# Substitutions in a nanobody against an ArsR family regulator

The target was an ArsR family DNA-binding transcriptional regulator from Alphaproteobacteria.

Target sequence: MTTTSPNARALAALGHDARLSIFRLLVKAGDDGLRVSDIGEHLGLAPSTLAHHLSTLVDAGLVLQDKQGREVFNRVDFPAMRALVGFLTSECCAGVSVLRAEDAA

Starting nanobody, numbered sequentially along its chain: QLQLVESGGGLVQAGGSMRLSCAASGSIDLYAMGWHRQAPGKQRELVAAIAIFGTRYDDSVKGRFTISRDNTKNTVYLQMNSLKVEDTAVYYCARGGFYRPDSADYWGQGTQVTVSS

Co-folded model of the target and the binder:
Amino acid sequence: MTTTSPNARALAALGHDARLSIFRLLVKAGDDGLRVSDIGEHLGLAPSTLAHHLSTLVDAGLVLQDKQGREVFNRVDFPAMRALVGFLTSECCAGVSVLRAEDAA
Amino acid sequence: QLQLVESGGGLVQAGGSMRLSCAASGSIDLYAMGWHRQAPGKQRELVAAIAIFGTRYDDSVKGRFTISRDNTKNTVYLQMNSLKVEDTAVYYCARGGFYRPDSADYWGQGTQVTVSS
Repeated sequence: MTTTSPNARALAALGHDARLSIFRLLVKAGDDGLRVSDIGEHLGLAPSTLAHHLSTLVDAGLVLQDKQGREVFNRVDFPAMRALVGFLTSECCAGVSVLRAEDAA
Repeated sequence: QLQLVESGGGLVQAGGSMRLSCAASGSIDLYAMGWHRQAPGKQRELVAAIAIFGTRYDDSVKGRFTISRDNTKNTVYLQMNSLKVEDTAVYYCARGGFYRPDSADYWGQGTQVTVSS
């Protein structure tokens, strides 16, 4: 049971310096993704800290993990990312009706 | 392809100072960057590394060397103070390899630093 919408949970997951950096690095990596160790070697994050942050991104629906042999590759869920960005930018500048007090009479 | 170009090396007297620069051909703001050195007849070793979330220094240079970066110029610096003859080496800039130097994925051609007694 959650009190937060999927879009809000995704944004909250990105609202952290480390997770934002991880996500941006994985966007650059594309569909191939990166191993946990590769992410740590680029960002200067310890493995245990990184595993925690990746778990948060996975739980938020932003990152997918694929096992390939003994390794786990992390990659962005690009459809989920596009949906989130689309939500934020849709209906830009279309206007909102405002109920005015004089119309209530 | 990322290209890394070191500059600023040369001859300096022991006790002196020198600053190395590493210009990258593209953005480095998400990536760990490092300075490595290789003395004659020795293995290349990490000197210092900088990433968004940390810095590391070899024990032999702590307190004497400072790594820094300017992401708007895609440039990494190594300020070397209190130089010793033992610091004589070719210094290389690299991307990645914050914890494991052998995992670095791009390297410069190196710049010679010679410390005379």

Every structure and effect described here came from computational prediction of the interface, not from measurement.

## Mutant 1: F53Y, G96N, Y99R

In the binder's CDR2, F53 lay against target D17, A18, S21, L43 and L45. In CDR3, G96 grazed target E41 and H42, while Y99 contacted target E41 and G44 through A46. The mutant ranked about level with the start and was set aside.

The pose shifted: Y53 hydrogen-bonded to target D17 and S21, N96 made no lasting contact, and R99 reached target A29 and G33. Gains may have offset losses.

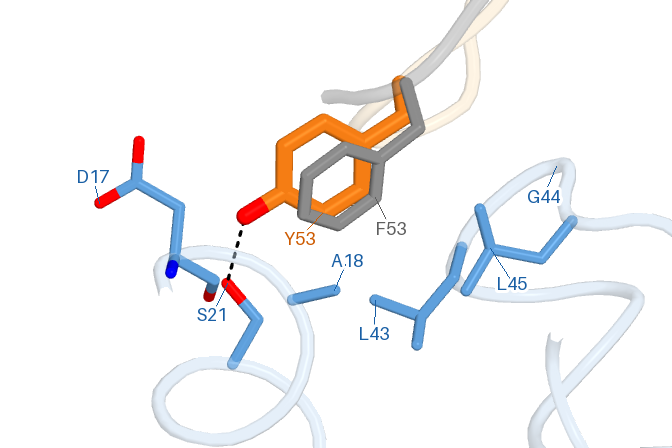
F53Y beside target D17, A18, S21, L43 and L45, with the old side chain gray, the new one orange and target residues blue. In every panel, a dashed line is a polar contact in that particular model; the text goes by what most predictions agree on, which may be fewer bonds.

## Mutant 2: S103R

Binder S103, in CDR3, hydrogen-bonded to target E41. Arginine left predicted stability essentially unchanged and was not kept.

R103 formed a salt bridge with target D38 and a hydrogen bond with S37, but repulsion from the target's nearby R35 may have cancelled the benefit.

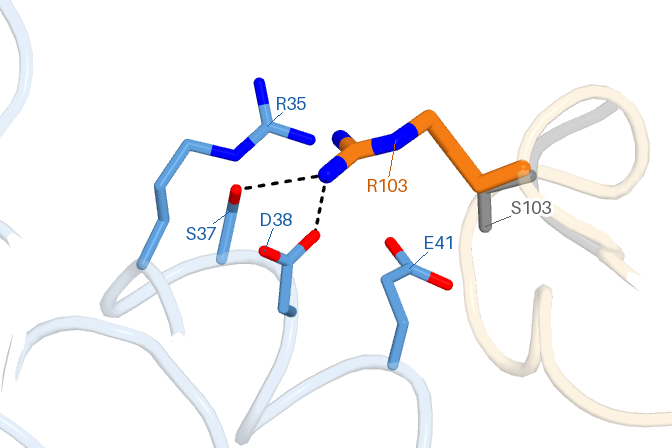
S103R with target R35, S37, D38 and E41.

## Mutant 3: S103D

The same serine, the partner of target E41, became aspartate. This substitution was predicted to destabilize the complex greatly.

No reliable pose emerged. A carboxylate was probably unwelcome beside the target's acidic D38 and E41.

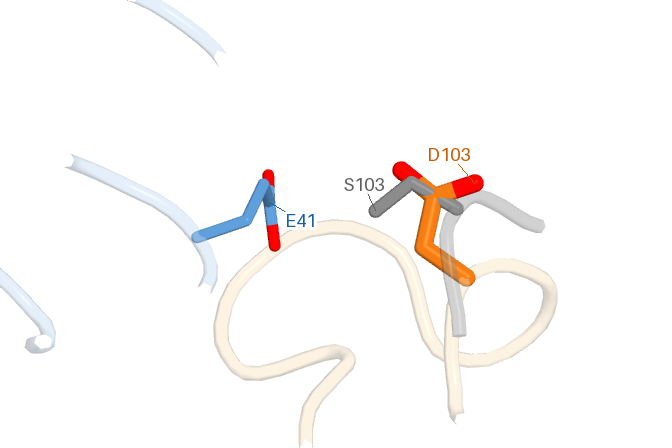
S103D next to target E41.

## Mutant 4: Y99L

Binder Y99 stretched from target E41 to the G44–A46 loop, hydrogen-bonding to that loop's backbone. With leucine there, the design ranked far worse.

L99 retained only the E41 contacts, and binder S103 lost its hydrogen bond. In this background, giving up the loop without compensating contacts was probably costly.

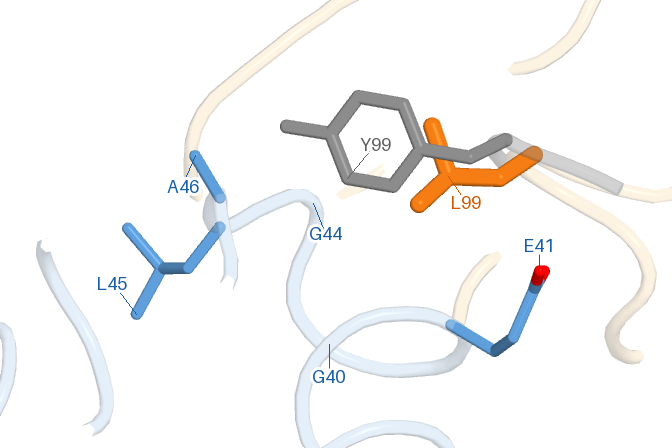
Y99L with target E41, G44, L45 and A46.

## Mutant 5: F53Y, D102S, S103E

Binder F53 occupied the patch around target A18 and L43, D102 in CDR3 had no regular partner, and S103 bonded to target E41. Changing all three gave a worse ranking.

Y53 hydrogen-bonded to the target's A18 backbone, and S102 remained uninvolved. E103 formed a salt bridge with target R35 but approached D38. That repulsion may have contributed, although no substitution was isolated.

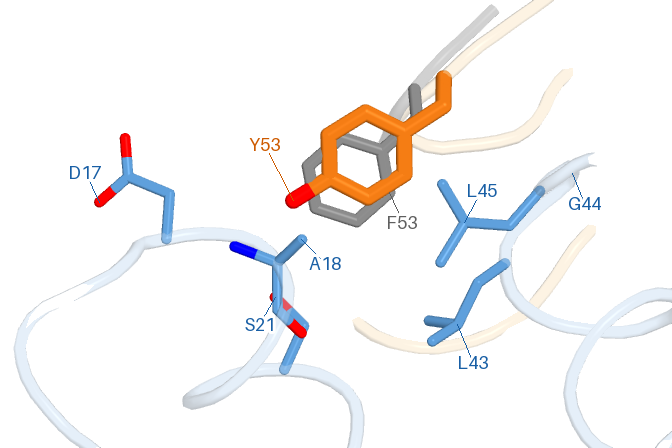
F53Y among target D17, A18, S21, L43 and L45.

## Mutant 6: F98Y, Y99H, S103T

All three original CDR3 residues hydrogen-bonded to target E41, and both rings also rested on target G44. The prediction was a strongly destabilized complex.

Without a trustworthy pose, contacts could not explain the loss or assign it to one substitution.

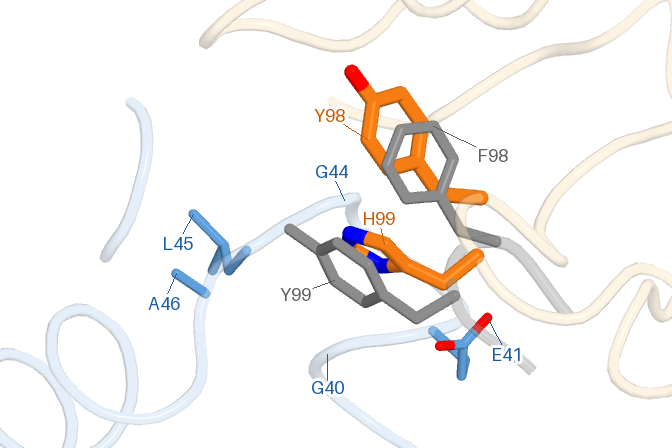
F98Y and Y99H near target G40, E41 and G44–A46.

## Mutant 7: I52V

Binder I52, in CDR2, only brushed target S21 and L43. Valine was predicted to stabilize the complex, and this mutant became the current lead.

V52 settled against target L43, binder L30 reached target S21, and binder A32 gained a hydrogen bond to target H42. In CDR3, F98 lost one bond to target E41 and Y99 released target A46. The shorter side chain may have let CDR1 and CDR2 sit more snugly.

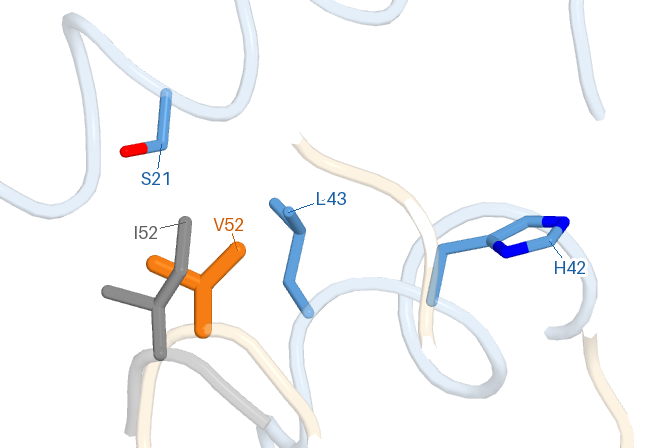
I52V with target S21, H42 and L43.

## Mutant 8: Y99I

In the current lead, Y99 touched target G40, E41 and G44. Isoleucine made little difference to the ranking, so tyrosine stayed.

I99 contacted only target E41, to which binder G97 added a backbone hydrogen bond. That bond, and the lead's prior loss of contact with target A46, may explain the contrast with Y99L.

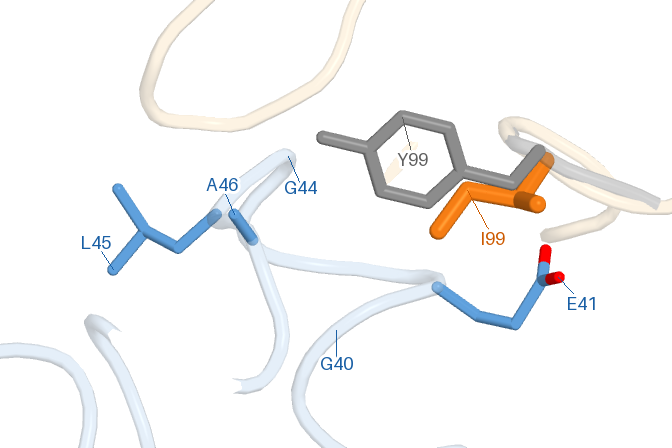
Y99I beside target G40, E41 and G44–A46.

## Mutant 9: V52E, G54A, S103Y

Binder V52 rested on target L43, G54 in CDR2 had no consistent contact, and S103 now scarcely reached target E41. The combination ranked better and became the current lead.

E52 hydrogen-bonded to target S21, and A54 met target G44. Y103 hydrogen-bonded to target D38 while lying against E41 and H42. Any of these might have outweighed the contacts CDR1 lost with target L25 and K28.

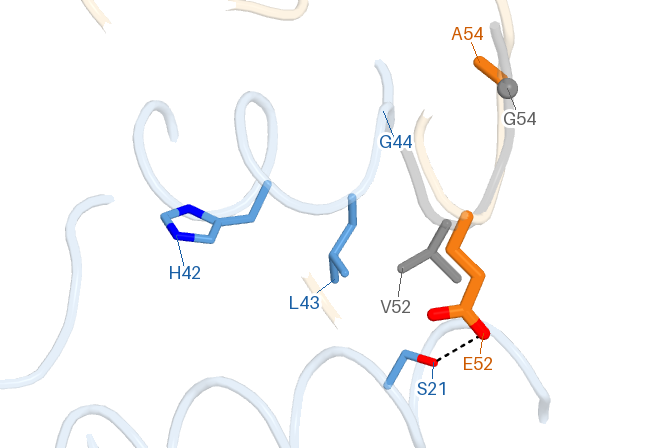
V52E and G54A with target S21, H42, L43 and G44.

## Mutant 10: A51L

Binder A51, a small CDR2 residue, sat against target L43. Enlarging it to leucine was predicted to destabilize the complex severely.

The mutant could not be placed with confidence. Most likely, the space against L43 was too tight for leucine.

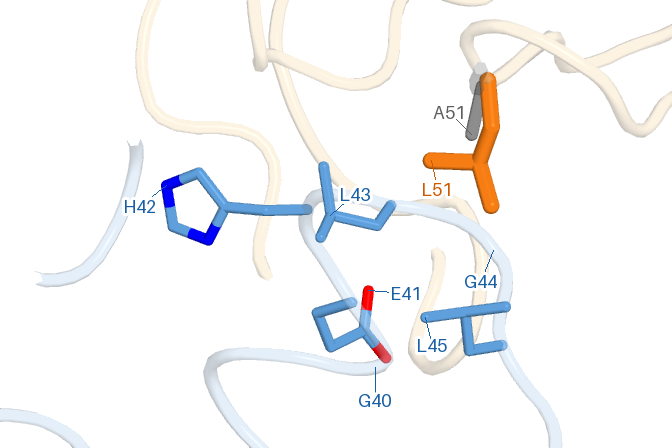
A51L laid onto the earlier design's pose, with target G40 through L45.

## Mutant 11: A54G, Y99R, Y103S

Binder A54 touched target G44, Y99 touched target G40 and E41, and Y103 spanned target D38, E41 and H42. This mutant ranked worse than the current lead.

R99 made a salt bridge with target E41, but G54 hardly reached the target and S103 held only E41. The trimmed side chains may have cost more than the charge pair returned.

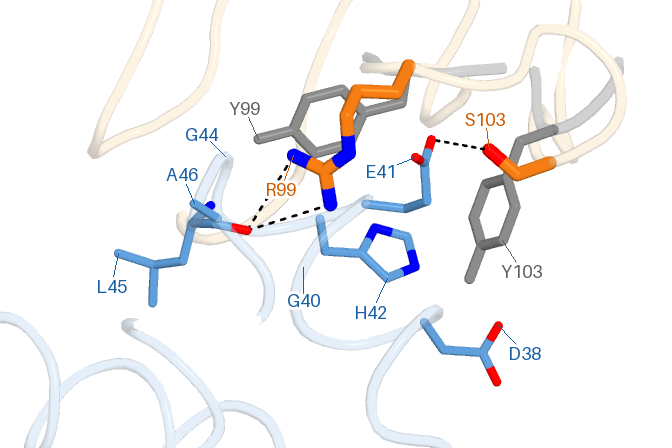
Y99R and Y103S with target D38, G40, E41, H42 and L45.

## Mutant 12: Y103S

Here only binder Y103, the partner of target D38, E41 and H42, reverted to serine. The substitution was predicted to destabilize the complex.

S103 made just a glancing contact with E41. This isolated a benefit of tyrosine, probably because its ring covered the target helix while carrying a hydroxyl out to D38.

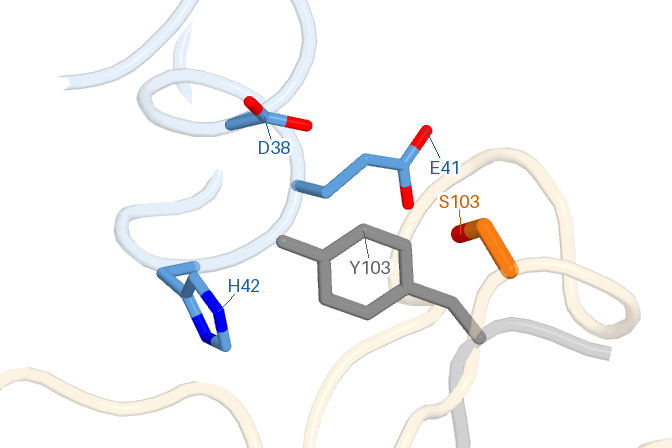
Y103S near target D38, E41 and H42.

## Mutant 13: R100S

Binder R100, in CDR3, hydrogen-bonded to target E41 through its backbone. The ranking held about steady with serine, and the current lead was retained.

S100 made the same bond, suggesting that the side chain mattered little.

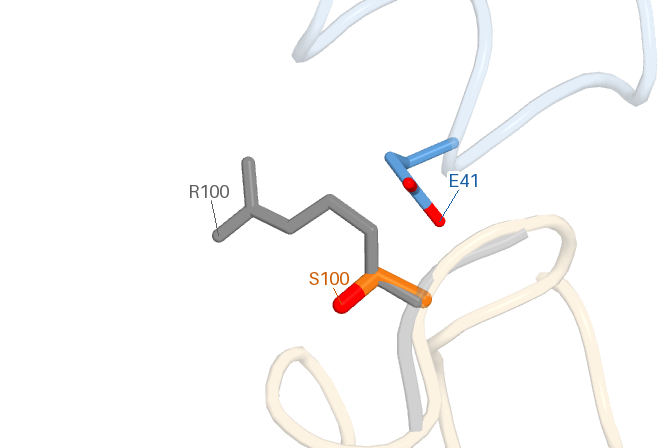
R100S beside target E41.

## Mutant 14: F53R

Binder F53 nestled among target D17, A18, S21, L43 and L45, and shared a backbone hydrogen bond with L43. Arginine ranked much worse.

R53 merely skimmed D17, A18 and S21, losing both leucines and the backbone bond. A flexible, charged side chain apparently could not replace a ring on this largely nonpolar patch.

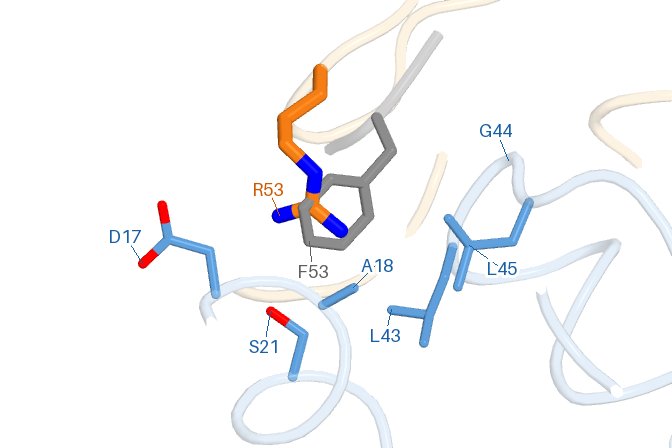
F53R with target D17, A18, S21, L43 and L45.

## Mutant 15: F53E, A54G, Y103G

Binder F53 and A54 together covered target L43 through L45, while Y103 engaged target D38, E41 and H42. Replacing them was predicted to destabilize the complex sharply.

No dependable pose was found. Losing two useful aromatic rings was a plausible cause, but the individual effects could not be separated.

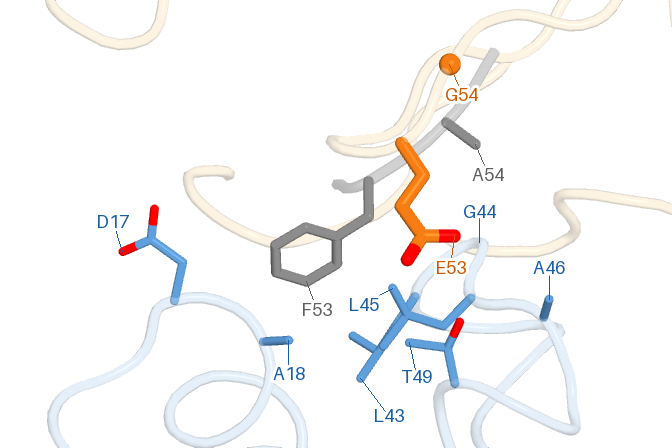
F53E and A54G near target D17, A18 and L43–A46.

## Mutant 16: A32K

In CDR1, binder A32 paired backbone to backbone with target H42. The lysine mutant ranked worse.

K32 gained a salt bridge with target E41 but lost that pairing. Hydrogen bonds from binder E52 to target S21 and from binder F98 to target E41 also disappeared. Accommodating the long side chain probably disturbed the surrounding fit.

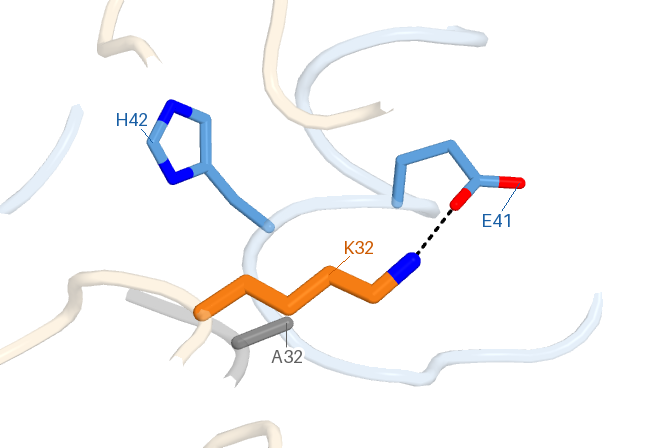
A32K with target E41 and H42.

## Mutant 17: D29W, E52L, A54L

Binder D29, in CDR1, formed a salt bridge with target R24, E52 bonded to target S21, and A54 touched target G44. The triple substitution ranked far worse.

Its placement was uncertain. Lost polar interactions, added bulk or both could have been responsible.

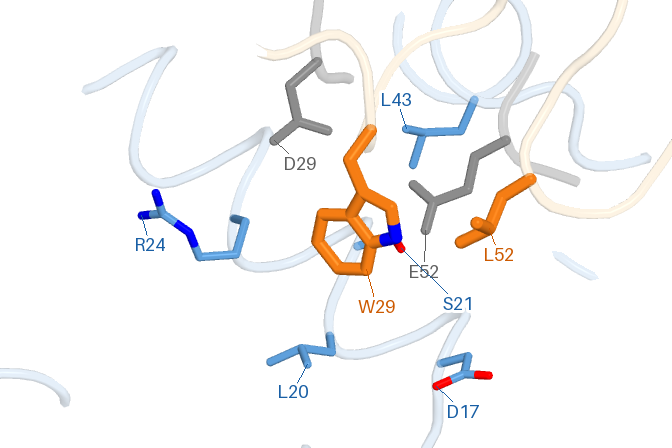
D29W and E52L near target D17, L20, S21, R24 and L43.

## What the predictions favored

Mutant 9 was the best design overall. It differed from the start by I52E, G54A and S103Y, ranked far better, and had a confidently predicted interface.

Final sequence: QLQLVESGGGLVQAGGSMRLSCAASGSIDLYAMGWHRQAPGKQRELVAAIAEFATRYDDSVKGRFTISRDNTKNTVYLQMNSLKVEDTAVYYCARGGFYRPDYADYWGQGTQVTVSS

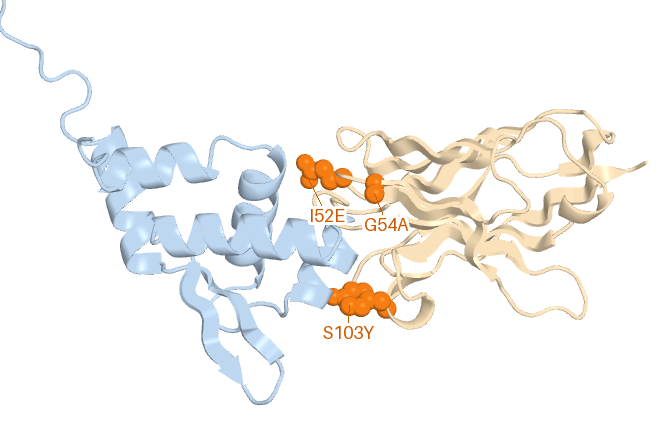
The final complex, with the target pale blue, the binder pale orange and side chains that differ from the start as orange spheres.

The predictions favored two aromatic anchors on the binder: F53 against target A18, L43 and L45, and Y103 across target D38, E41 and H42. Backbone hydrogen bonds also carried the interface, joining binder A32 to target H42, F53 to target L43, and residues 98–100 to target E41.

Small side chains suited binder positions 32 and 51. The best design also paired D29 with target R24, E52 with target S21 and A54 with target G44, though their separate contributions were untested. Binder position 100 accepted serine, while replacements for Y99 gave mixed results, leaving tyrosine the safer choice.

The predictions argued against bulk at binder positions 32 and 51, charge at 53 and an acidic residue at 103. No mutant in which a substituted residue made a new salt bridge ranked better, so preserving close fit and backbone bonds appeared more useful than adding charge pairs.